Q: The target is a class I SAM-dependent methyltransferase from Actinomycetes, or possibly one domain of it.

Target sequence: MDASGRRTVWDTSEVADDFVLWDDTIGWQWGYPFVFEQLRLVRPDVRVLVDVGCGPGKVAHRAAEDHDLRVHAVDISPRMLALATARYGQPRITFHQAAGWDLPFLDDASVDAAMSCFVLVCVPRREQAQAIAAEAYRVLRPGGRFAVLNAHPGHTGVTFDSFQIGRPGAAYRAGDPIPVRLRRTDGAWVDIVDTYWPAETYHEMLSDVGFAHVWQSVPLLADARRRHGPEAGALERWATERKAPPFLLTVGEK

Starting minibinder sequence: MTLDEVRALFDVDDLDDEEAREFLRGYEKMRAIFGEPPEDGRFVAAFRELKERAPAAYRALFVD

A: All structures and outcomes here are computed predictions, untested by experiment.

Q: The first trial is M30F. Met30, in the binder's second helix, rests against the target's Ala86 and Arg87. Is the swap predicted to harm or help the complex?

A: Harm it, badly. The model finds no reliable way to dock the variant. A rigid ring may not fit where flexible methionine does.

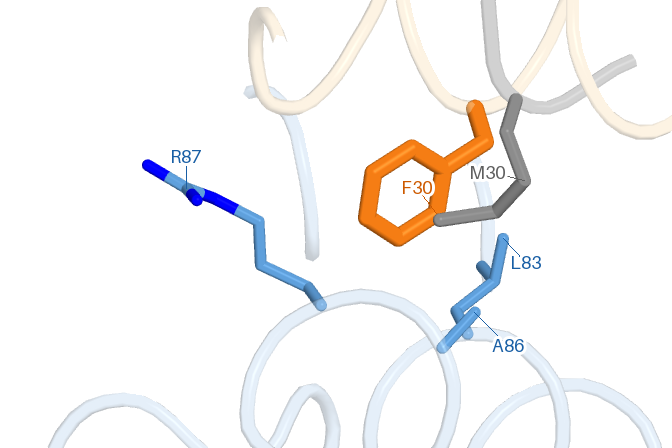
M30F beside the target's Leu83, Ala86 and Arg87, with the old side chain gray, the new one orange and target residues blue. Only one of the repeated predictions is pictured each time, with dashes for its possible hydrogen bonds; some don't hold up in repeat predictions, and the text doesn't count them.

Q: Leu50, in the binder's third helix, touches the target's Ala82 and Thr85. Following L50M, how does predicted binding compare with the start?

A: It is worse. Met50 keeps both contacts, but the binder's Arg42 loses a hydrogen bond to the target's Gly89, and its Ala57 leaves the target's Pro78 and Leu81. The binder may sit a little differently.

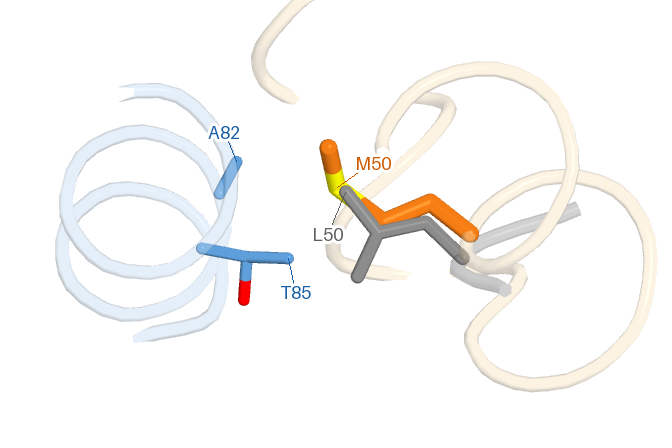
L50M with the target's Ala82 and Thr85.

Q: The binder's Phe34, in helix two, lies against the target's Val20 and Arg87. How does F34I look for binding?

A: Very poor, with no dependable predicted placement. Isoleucine is also hydrophobic, so the ring's reach and flat face probably matter.

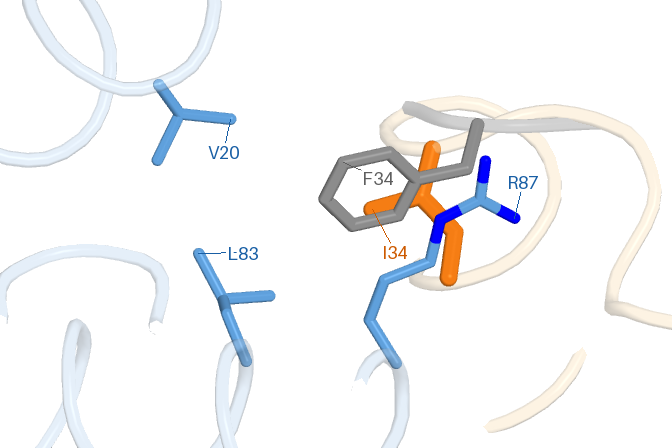
F34I laid onto the earlier design's pose, with the target's Val20, Leu83 and Arg87.

Q: M30W/F34D replaces both of those helix-two residues, which share the target's Arg87. Tighter, looser or the same in the model?

A: Far looser, and the binding position is uncertain. Tryptophan adds bulk and aspartate puts charge by a hydrophobic patch; either could be responsible.

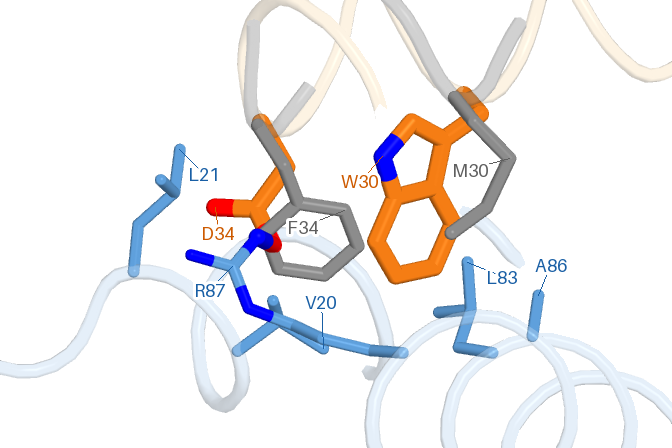
M30W/F34D with the target's Val20, Leu21, Leu83, Ala86 and Arg87.

Q: The binder's Leu50 and, in helix four, Leu61 both touch the target's Ala82. Does L50F/L61Y strengthen, weaken or preserve binding, by your estimate?

A: It greatly weakens predicted binding, leaving no trustworthy arrangement. Two rings may crowd this small alanine, though their effects can't be separated.

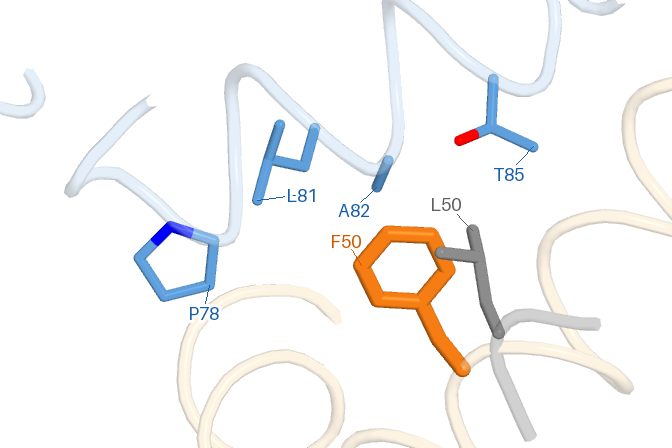
L50F with the target's Pro78, Leu81, Ala82 and Thr85.

Q: Ala54, in a binder loop, makes no steady target contact. Would A54M disrupt binding?

A: No, predicted binding improves, making this the best design so far. Met54 reaches the target's Phe95, and the binder's Arg53 hydrogen-bonds to that residue's backbone. This grip on a strand seems to outweigh lost contacts with the target's Gly89 and Leu81.

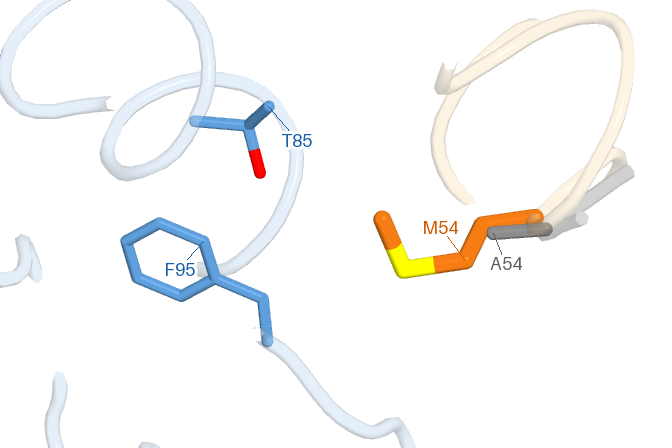
A54M with the target's Thr85 and Phe95.

Q: The binder's Lys29, in helix two, sits near the target's Arg79, another positive charge. Is adding K29W harmful or helpful?

A: Harmful, as modelled. Tryptophan removes the like charge but only grazes Arg79. The contacts don't explain the decline.

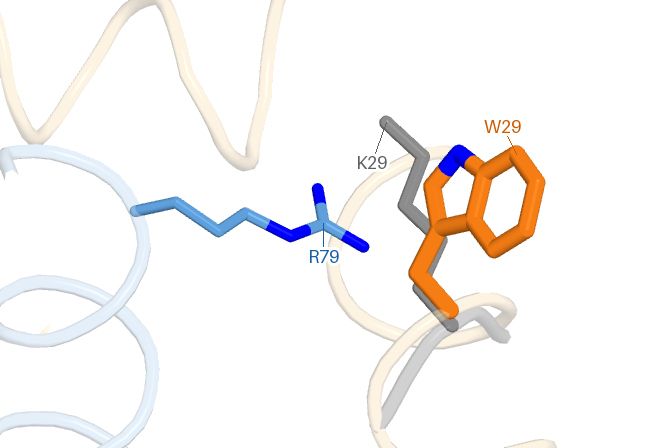
K29W with the target's Arg79.

Q: Val63, in the binder's tail, has no steady target contact. Following V63G, how does binding compare with the best design so far?

A: It is predicted to be better, and the swap stays alongside A54M. Gly63 makes no steady contact either, but the binder's Ile33 now meets the target's Leu83. Any benefit is presumably indirect.

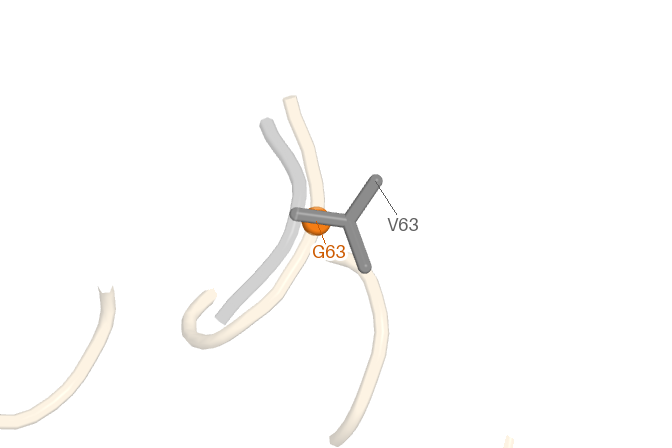
V63G, with no target residue close enough to draw.

Q: The binder's Leu50 still touches the target's Ala82 and Thr85. How does L50M look on this background?

A: Unremarkable: predicted binding is about the same, so leucine stays. Met50 keeps both contacts, and the binder's Met54 gains one with Thr85. That may offset the cost seen earlier, suggesting that tolerance depends on neighbouring residues.

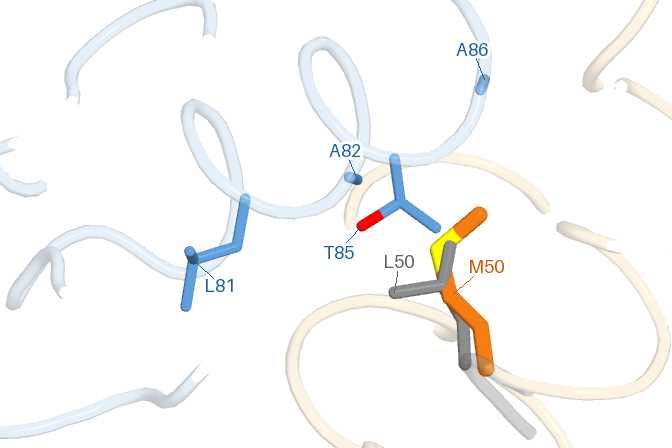
L50M with the target's Leu81, Ala82, Thr85 and Ala86.

Q: What is the verdict on L61M alone, where the binder's leucine meets the target's Ala82: tighter, looser or the same?

A: Much looser, by prediction, even though Met61 touches both Ala82 and Leu83 on the target. The contacts don't account for this; perhaps leucine's compact, branched shape seats the helix better.

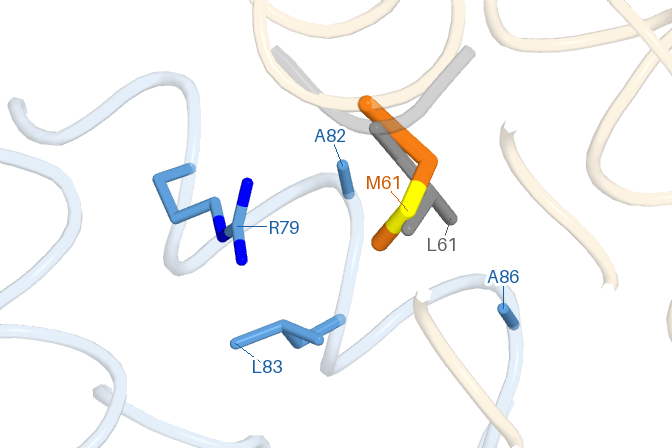
L61M with the target's Arg79, Ala82, Leu83 and Ala86.

Q: The binder's Phe34 touches the target's Val20 and Arg87. Its Ala60, in helix four, touches the target's Pro78 and Arg79, with a backbone hydrogen bond to the latter. Does F34Q/A60E strengthen, weaken or preserve binding?

A: Weakens it, by this estimate. Glu60 keeps alanine's contacts and adds a salt bridge to the target's Arg79 and a hydrogen bond to its Ser13. Gln34 still touches Val20, and the binder's backbone at positions 34 to 36 hydrogen-bonds to Arg87. These gains may not repay losing the ring, but neither swap is isolated.

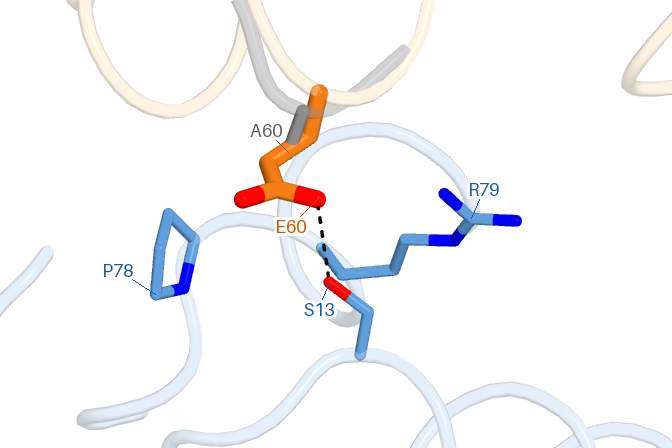
A60E with the target's Ser13, Pro78 and Arg79.

Q: Would F34N/E49K disrupt binding? It replaces that same ring and the binder's Glu49, in helix three, which just brushes the target's Thr85.

A: Yes, severely in the prediction, with no convincing docked structure. Losing the ring would fit the other trials at position 34, though the charge reversal could contribute.

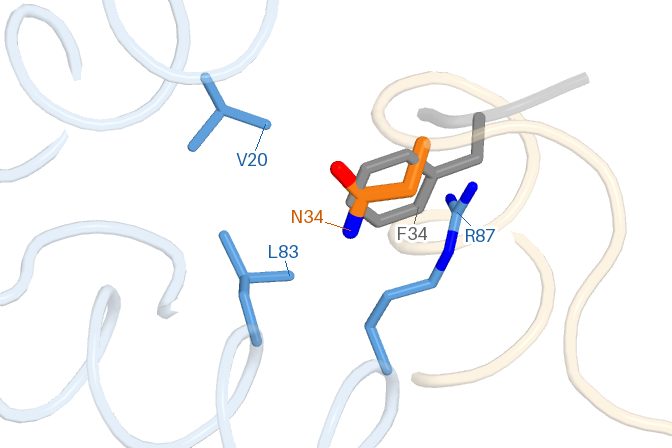
F34N with the target's Val20, Leu83 and Arg87.

Q: The binder's Ile33, in helix two, now contacts the target's Asp17 and Leu83. Is I33A harmful or helpful?

A: Harmful, in the model. Ala33 only skims the target's Leu21, while the binder's Phe34 leaves Arg87 for the target's Asp17, Leu21 and Leu83. Isoleucine probably fills space that keeps the ring in place.

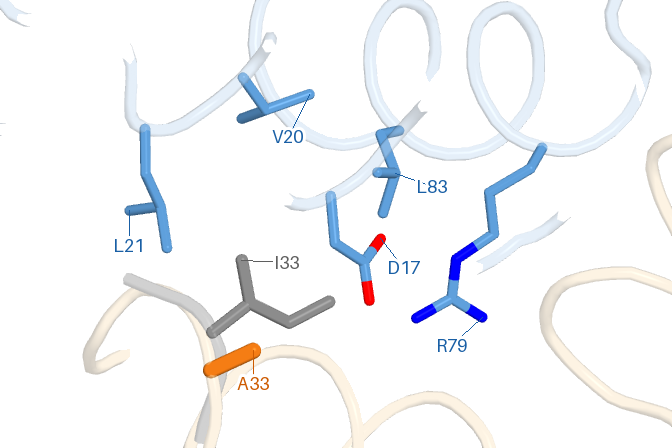
I33A with the target's Asp17, Val20, Leu21, Arg79 and Leu83.

Q: The binder's Met30 now covers the target's Leu83, Ala86 and Arg87. Following M30H, how does binding compare?

A: It is predicted to be worse. His30 keeps only Ala86, and the binder's Phe34 picks up Leu83. Like the other rings tried here, histidine seems unable to follow the surface as methionine does.

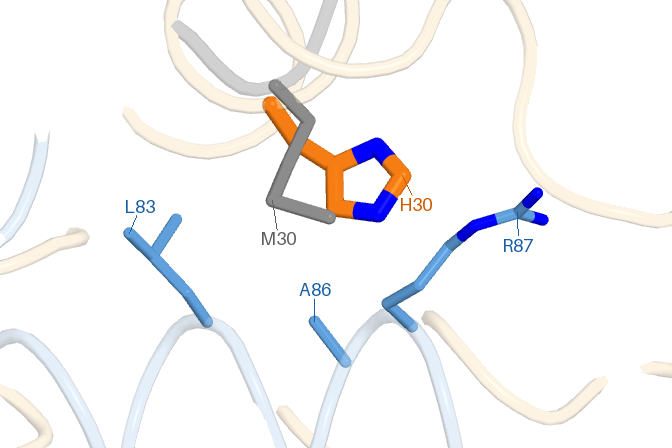
M30H with the target's Leu83, Ala86 and Arg87.

Q: The binder's Lys29 remains near the target's Arg79, while its Asp40, early in helix three, has no steady target contact. How does K29R/D40P look?

A: Promising: predicted binding improves, and both swaps are kept. Neither new residue steadily touches the target. Arg29 may hold its charge farther from Arg79, or proline may steady the helix's start; neither can be credited alone.

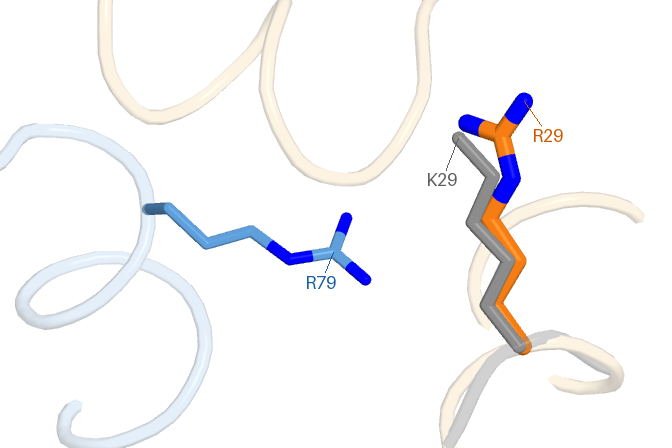
K29R with the target's Arg79.

Q: Glu36, in a binder loop, forms a salt bridge with the target's Arg87. The binder's Ala46, in helix three, sits against the target's Thr85 and Ala86. Is E36Q/A46S tighter, looser or the same?

A: Looser, as computed. Gln36 loses the bridge, and the binder's Arg42 stops packing against Arg87. Ser46 keeps alanine's contacts but brings a hydroxyl into a snug spot. Either swap could be costly.

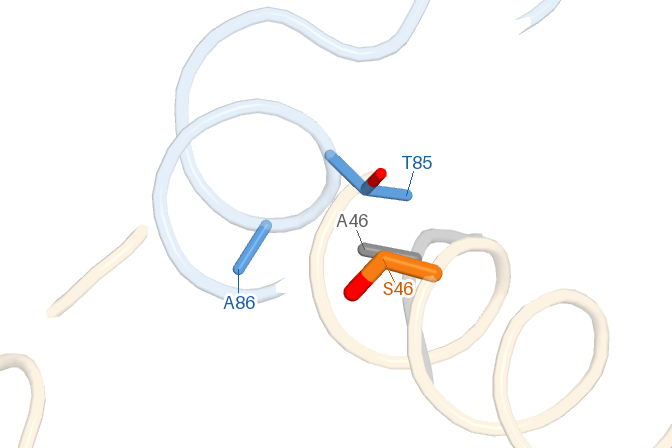
A46S with the target's Thr85 and Ala86.

Q: Which design is best overall?

A: The one carrying K29R/D40P/A54M/V63G, with a confidently modelled interface and far better predicted binding than the start.

Its sequence: MTLDEVRALFDVDDLDDEEAREFLRGYERMRAIFGEPPEPGRFVAAFRELKERMPAAYRALFGD

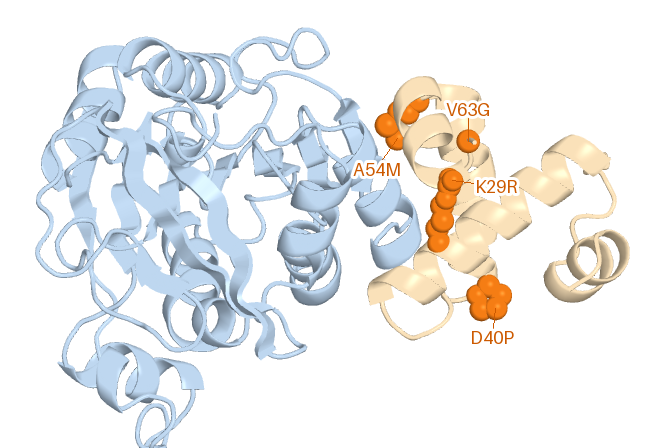
The final complex, with the target pale blue, the binder pale orange and side chains that differ from the start as orange spheres.

Q: What does this target want from a binder?

A: The predictions favor a close, mostly hydrophobic fit along the target's helix from Pro78 to Tyr88. On the binder, that means flexible Met30 against Ala86 and Arg87, aromatic Phe34 against Val20 and Arg87, bulky Ile33 beside it, and leucines at 50 and 61 around Ala82. Phe43 and small alanines at 46, 56, 57 and 60 complete that surface, though none is tested alone.

At the edges, the favored design reaches the target's Phe95 with Met54 and Arg53, pairs Glu36 with the target's Arg87, and hydrogen-bonds Arg42 to the backbone of the target's Arg87 and Gly89.

The predictions argue against rings at binder position 30, tryptophan at 29, shrinking Ile33, and replacing Phe34 or Leu61. Extra contacts alone don't ensure better predicted binding, so the pattern favors preserving the core and extending its rim.